Nanobody mutations against a Dehalococcoidia aminotransferase domain

The nanobody covers a mostly helical surface where isoleucine and leucine side chains lie among charged and polar ones. The target is an aminotransferase class I/class II large domain-containing protein from a Dehalococcoidia bacterium, possibly just one domain of it. All structures and binding effects here are inferred by computation, not observed.

Target sequence: MMEKFRIRRKIVHEGLNSIEGIDCRLPLGAFYAFPNISGTGLTSSEFAGKAFDEYGVALLSGTAFGKYGDNYIRISFANSEDNLSLAIDRLSKMIKDLH

Starting nanobody: DVQLVESGGGLVQAGGSLRVSCAASGRKFFIPITGWFRQAPGKEREFVAAIDKYYENTYYADSVKGRFTISRDSAKNTVYLQMNSLKPEDTAVYYCAAKRVYFPELAPLPDAYDYWGQGTQVTVSS

Here is the predicted structure of the unmutated complex.
Amino acid sequence: MMEKFRIRRKIVHEGLNSIEGIDCRLPLGAFYAFPNISGTGLTSSEFAGKAFDEYGVALLSGTAFGKYGDNYIRISFANSEDNLSLAIDRLSKMIKDLH
Amino acid sequence: DVQLVESGGGLVQAGGSLRVSCAASGRKFFIPITGWFRQAPGKEREFVAAIDKYYENTYYADSVKGRFTISRDSAKNTVYLQMNSLKPEDTAVYYCAAKRVYFPELAPLPDAYDYWGQGTQVTVSS
């Protein structure tokens, strides 16, 4: 249980930081990561909307945490390793597709 | 832009040993699974071995079990294939490949890999 949880955290942390414009700090508490996405050129609402509508990745806009959250999104890593790595791959493609 | 570069191939006599290396480079990349494949003249590309980055599980084709060992040096972003007790039928171009989705059950399938190296020739003389 604990080993799989630590691995999923590593997958999400390393995977998110592999995406241009995204910076994710470690450690993060609980079951969530809060990457800074300001380097992508999208607001947190645009990022969350595009990820869901066009790439099938469900995540929460940082605006849910108040006015200072617009540079951040929340992504759960309470998921299987394959689902997490697939989500990371889809977000990587989303950012690559931006001009 | 991830590039995989194999090295360490060459000519070796039967019964000998050789180590091939796969170095990953690029700006930002995420590679949970690295695999080795080989292709002899006139044959299809076949799975040799794979290693996952996180659980460090290793996977081997039956034809190489006990003779080949895959390992990882995380500091160098390099995966190695140590090949012992080499046989003439091990003669092939050896390719490393990287899989972006963590799905180890598909590690033997070349179509499941996203990045490929250019290959390194291993020739085992009798």

Numbering is sequential along each chain, not by an antibody scheme. Every mutation is in the binder, and each design is made from and compared with the running best, initially the starting nanobody.

1. Y54->F changes a CDR2 tyrosine that lies against target I7, K10, I11 and E14 and hydrogen-bonds to E14. The result is a large predicted loss, with no reliable placement of the binder. Phenylalanine lacks only the hydroxyl, so the bond to E14 probably matters.

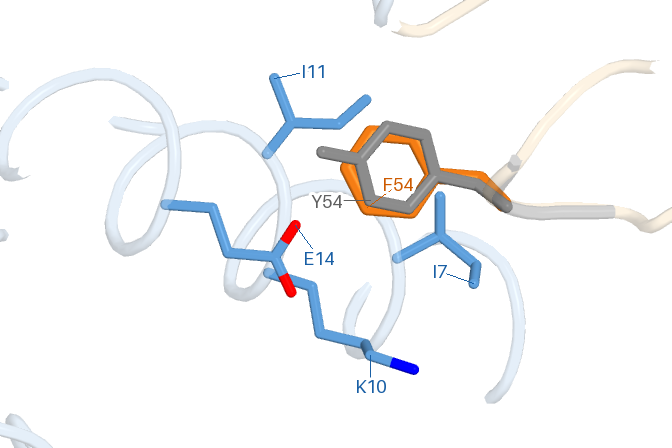
Y54->F overlaid on the earlier pose near target I7, K10, I11 and E14, with the old side chain gray, the new one orange and target residues blue. The close-ups each come from a single predicted structure, whose polar contacts are dashed; the description keeps to bonds found in a majority of the models.

2. K53->W/Y102->M replaces CDR2's salt bridge partner for target E14 and a CDR3 residue that touches target E81 and bonds through its backbone to S85. A large predicted loss follows, and the pose is uncertain. Tryptophan cannot form the salt bridge, but either mutation could be responsible.

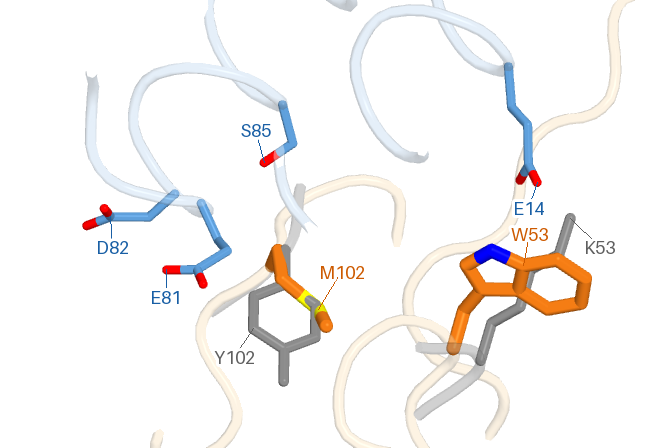
K53->W/Y102->M overlaid on the earlier pose, with target E14, E81, D82 and S85.

3. F30->L/Y102->Q changes Y102 together with the CDR1 ring that sits among target I11, G15, S85 and I88. The predicted loss is large, leaving no dependable pose. Leucine may underfill the space between the helices, though its effect cannot be separated from glutamine's.

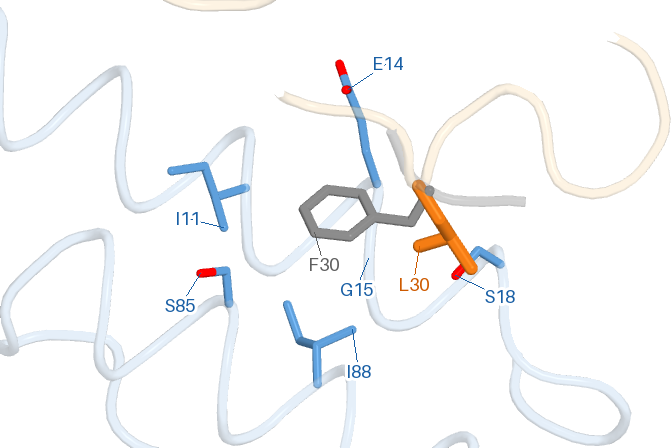
F30->L overlaid on the earlier pose, among target I11, G15, S85 and I88.

4. F30->N alters the same helix-spanning position alone. It gives a large predicted loss and an unresolved binding mode. A small polar amide is probably a poor substitute for a ring covering target I11 and I88.

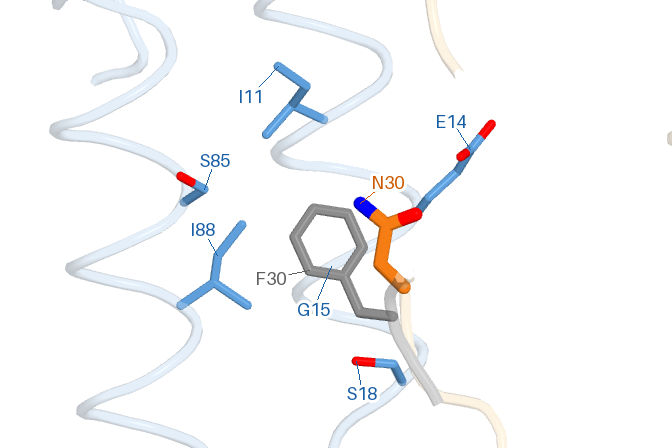
F30->N overlaid on the earlier pose, among target I11, G15, S85 and I88.

5. K28->T shortens a CDR1 lysine that touches target N17 and S18 and hydrogen-bonds to the backbone of N17 and I19. This is a predicted loss, milder than the preceding ones, though the pose is again uncertain. Threonine probably cannot reach the backbone oxygens at the helix end.

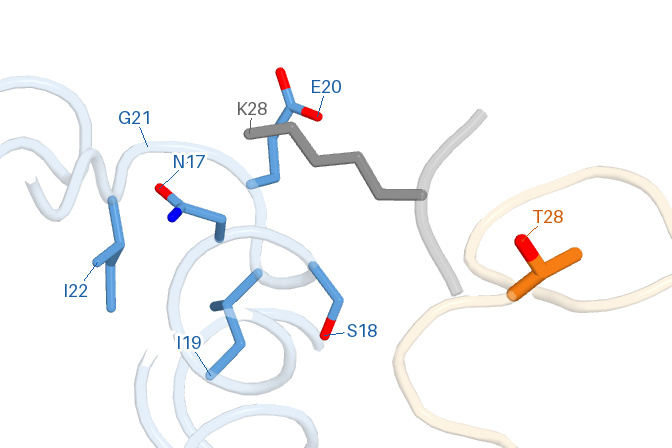
K28->T overlaid on the earlier pose, near target N17, S18 and I19.

6. Y54->V/V101->Y takes the ring from beside target I11 and E14 and adds one in CDR3, where valine touches target L86. The design shows a large predicted loss and no settled pose. Losing the Y54 hydroxyl could suffice, as design 1 suggests, so Y101 cannot be judged.

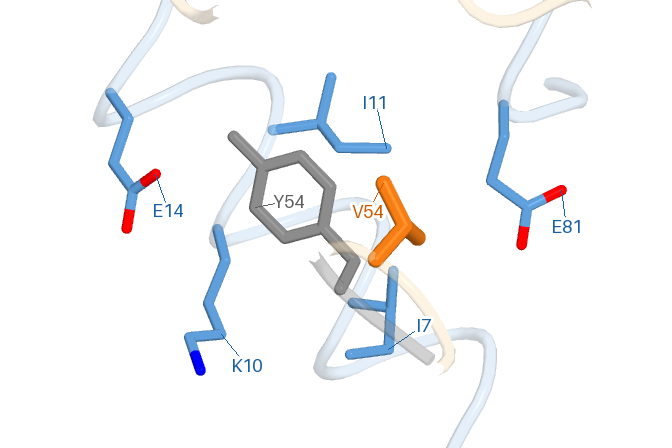
Y54->V overlaid on the earlier pose, with target I7, K10, I11 and E14.

7. Y55->L/R100->L replaces a CDR2 tyrosine that touches target I7 and hydrogen-bonds to E81, and a CDR3 arginine that pairs with target D89 and bonds to S92. The predicted loss is large, and the placement is doubtful. Leucine can make none of these polar bonds, and either change may be costly.

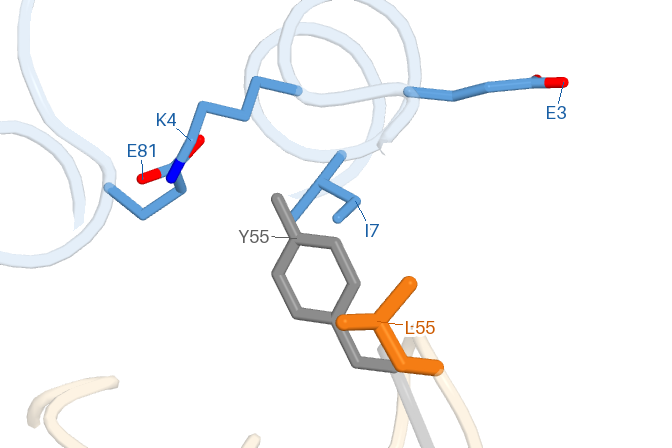
Y55->L beside target K4, I7 and E81.

8. F30->L/Y55->L swaps out the rings next to target I11 and I88 and next to I7 and E81. A large predicted loss results, without a trustworthy pose. Reduced surface coverage and the missing E81 bond are both plausible causes.

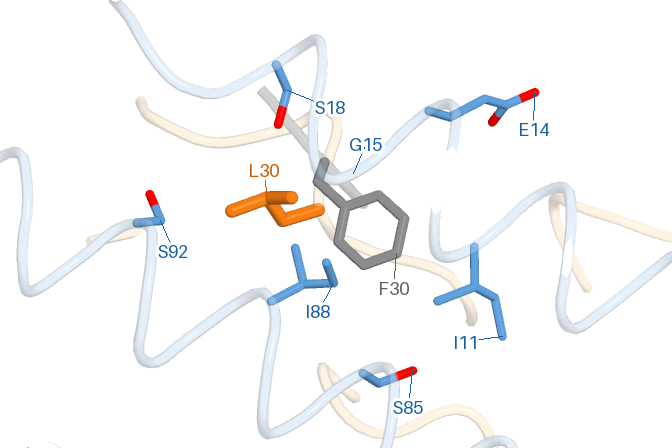
F30->L among target I11, G15, S85 and I88.

9. V101->T/P104->S changes two CDR3 residues, a valine against target L86 and a proline with no steady contact. The pair brings a large predicted gain and becomes the running best. T101 keeps L86 and adds target D89, while S104 only grazes D82. Binder Y102 and F103 now meet D82, F103 with a backbone hydrogen bond, although K28 loses its bond to target I19. Threonine may suit the polar surroundings, and removing proline may let the loop settle closer, but neither is tested alone.

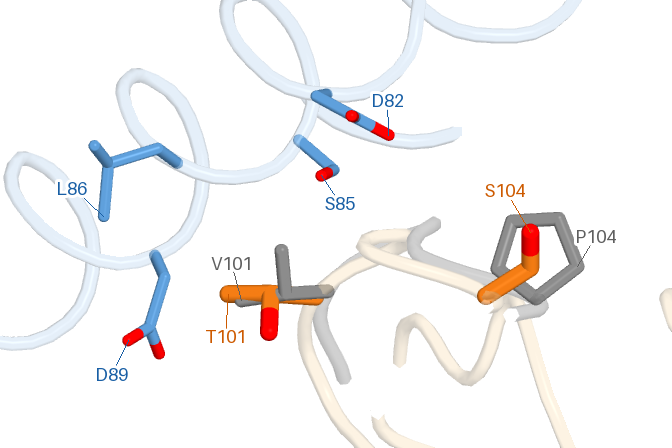
V101->T/P104->S with target D82, S85, L86 and D89.

10. Y55->L/Y102->D alters tyrosines that now touch target K4, I7 and E81, and E81, D82 and S85, respectively. The outcome is a large predicted loss with an uncertain pose. Aspartate may be repelled by E81 and D82, but L55, present in two earlier predicted losses, is also suspect.

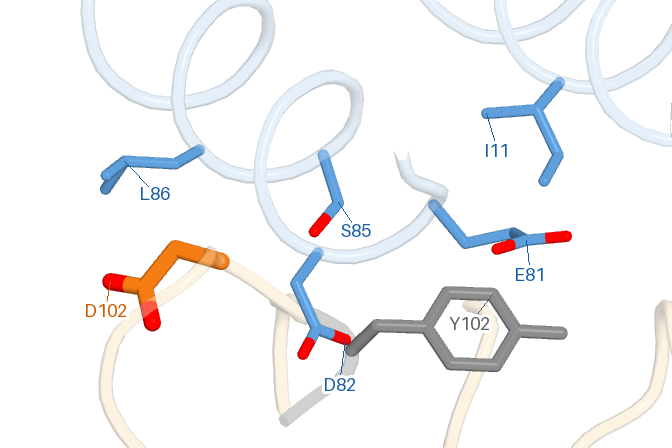
Y102->D overlaid on the earlier pose, near target E81, D82 and S85.

11. Y54->S/Y55->T shrinks the CDR2 tyrosines that flank target I7 and bond to E14 and E81. The predicted loss is large, and no convincing pose emerges. Both replacements keep a hydroxyl but are probably too short to deliver it or cover the helix.

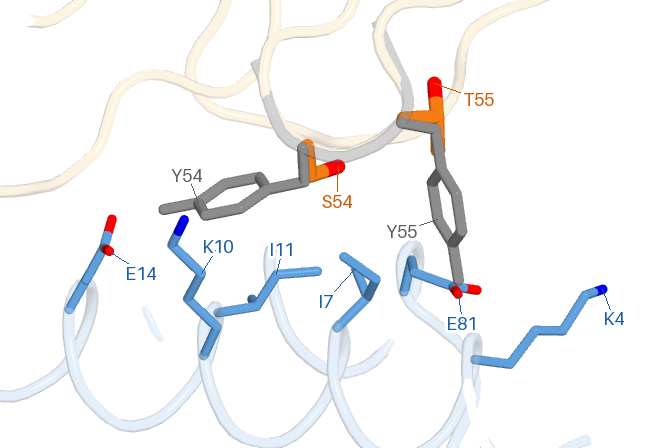
Y54->S/Y55->T overlaid on the earlier pose, with target I7, I11, E14 and E81.

12. Y54->L/Y102->F removes the hydroxyls from the residue bonded to target E14 and the one beside E81, D82 and S85. The binder's placement becomes unreliable in a large predicted loss. The missing E14 bond could account for this, leaving F102 unjudged.

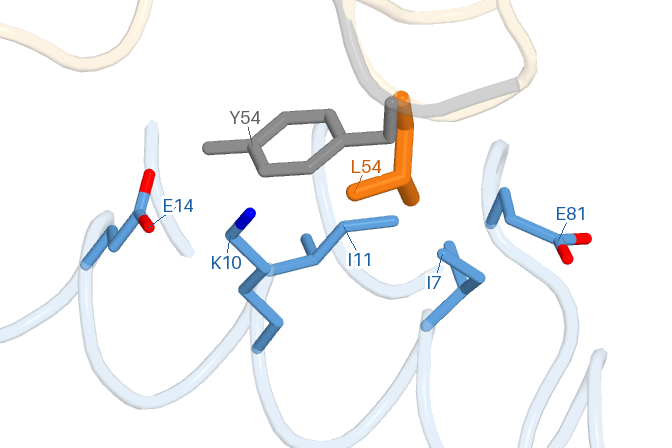
Y54->L overlaid on the earlier pose, with target I7, K10, I11 and E14.

13. Y55->R/Y102->L replaces both tyrosines that touch target E81. This yields a predicted gain and is carried forward with T101 and S104. R55 keeps target I7 and trades the E81 bond for a salt bridge to D82. L102 retains the contacts with E81, D82 and S85, including the backbone bond, while binder Y54 loses target I7. Charge pairing may explain the gain, though leucine could contribute.

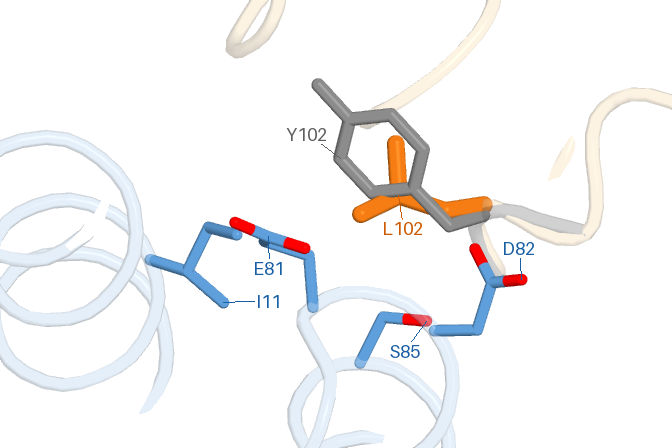
Y102->L beside target I11, E81, D82 and S85.

14. Y54->K puts a positive charge where tyrosine touches target K10 and I11 and bonds to E14. It produces a large predicted loss and no clear pose. Lysine could in principle pair with E14, so the site seems to need the ring and hydroxyl together.

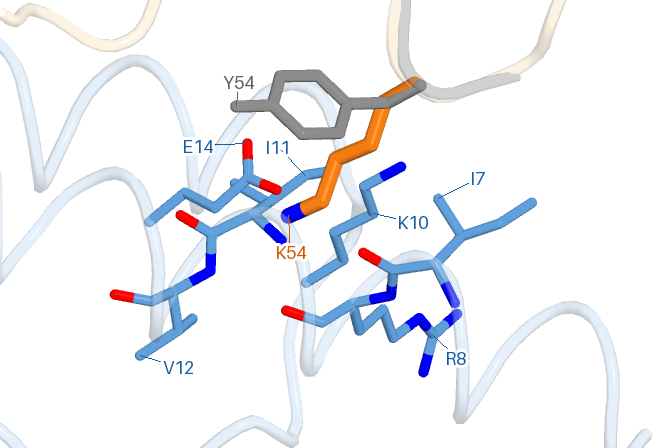
Y54->K overlaid on the earlier pose, near target K10, I11 and E14.

15. R55->N/T101->N changes the residue touching target I7 and paired with D82, and the one against L86 and D89. A large predicted loss ensues. N55 hydrogen-bonds to E81 and N101 touches S85, but the former contacts are gone. The new ones apparently cannot compensate, and each mutation's share is unknown.

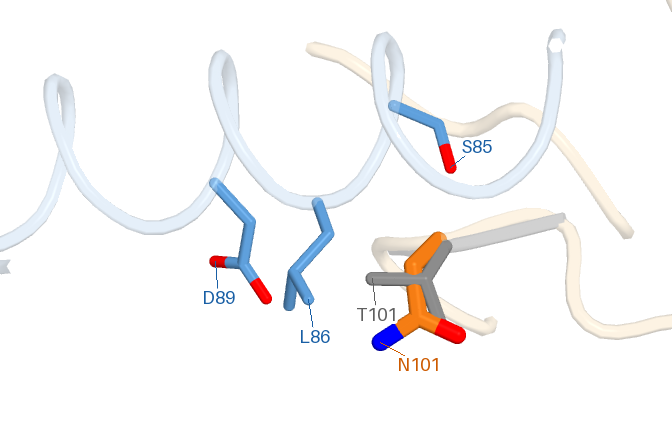
T101->N with target S85, L86 and D89.

16. L106->R changes a CDR3 residue with no steady target contact. It gives a predicted gain and joins the running best. Arginine makes no steady contact either, so contacts do not explain the result. Longer-range attraction to the acidic patch or a change in loop shape is possible.

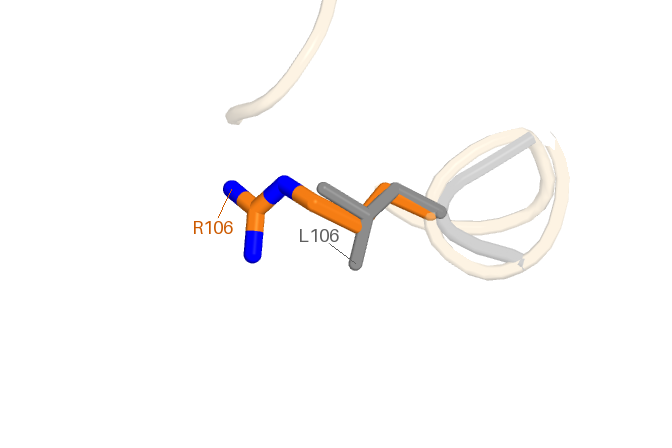
L106->R, with no target residue close enough to draw.

17. R55->Y/L102->Y restores the original tyrosines where arginine now touches target E81 and pairs with D82, and leucine meets E81, D82 and S85. The reversal is a predicted loss. Y55 regains target I7 and the E81 bond, Y102 adds I11, and Y54 recovers I7. The extra contact seems not to repay the lost salt bridge, in agreement with design 13.

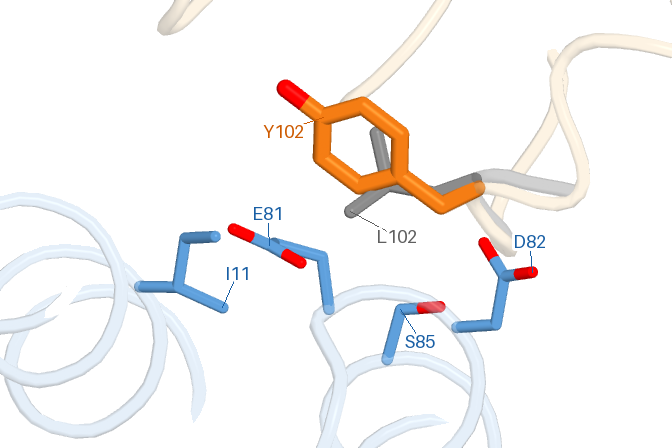
L102->Y beside target I11, E81, D82 and S85.

The best overall is design 16, carrying Y55->R/V101->T/Y102->L/P104->S/L106->R. It is a large predicted gain over the start, with a confidently modelled interface.

Final nanobody: DVQLVESGGGLVQAGGSLRVSCAASGRKFFIPITGWFRQAPGKEREFVAAIDKYRENTYYADSVKGRFTISRDSAKNTVYLQMNSLKPEDTAVYYCAAKRTLFSERAPLPDAYDYWGQGTQVTVSS

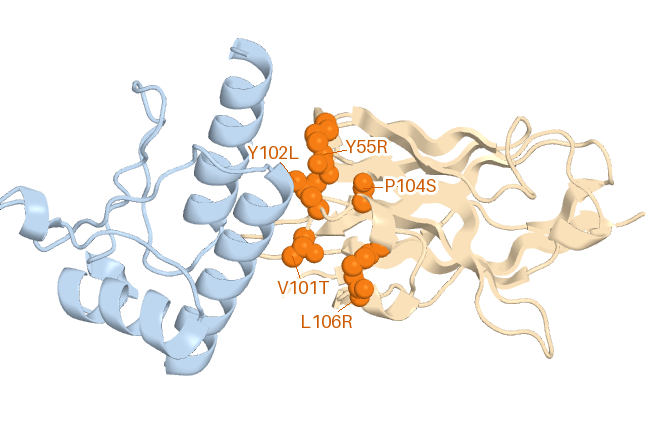
The final complex, with the target pale blue, the binder pale orange and side chains that differ from the start as orange spheres.

The predictions favor keeping binder Y54, whose ring covers target K10 and I11 while its hydroxyl bonds to E14, and the large hydrophobic F30 between the helices. They also prefer the long K28 to threonine. Binder K53 and R100 pair with target E14 and D89 and look worth retaining, although neither is changed alone.

Around target E81, D82, L86 and D89, the predictions favor binder R55 with L102, and the compact T101 with S104, alongside backbone bonds from L102 to target S85 and F103 to D82. Arginine is preferred to leucine at binder 106 for unclear reasons. In the final model, binder D1 also pairs with target K96, while binder E105 lies close to the like-charged D82, an untested possible weakness. The predictions argue against replacing Y54 or shrinking F30 and, more tentatively, against shorter neutral side chains at 55 or an acid at 102.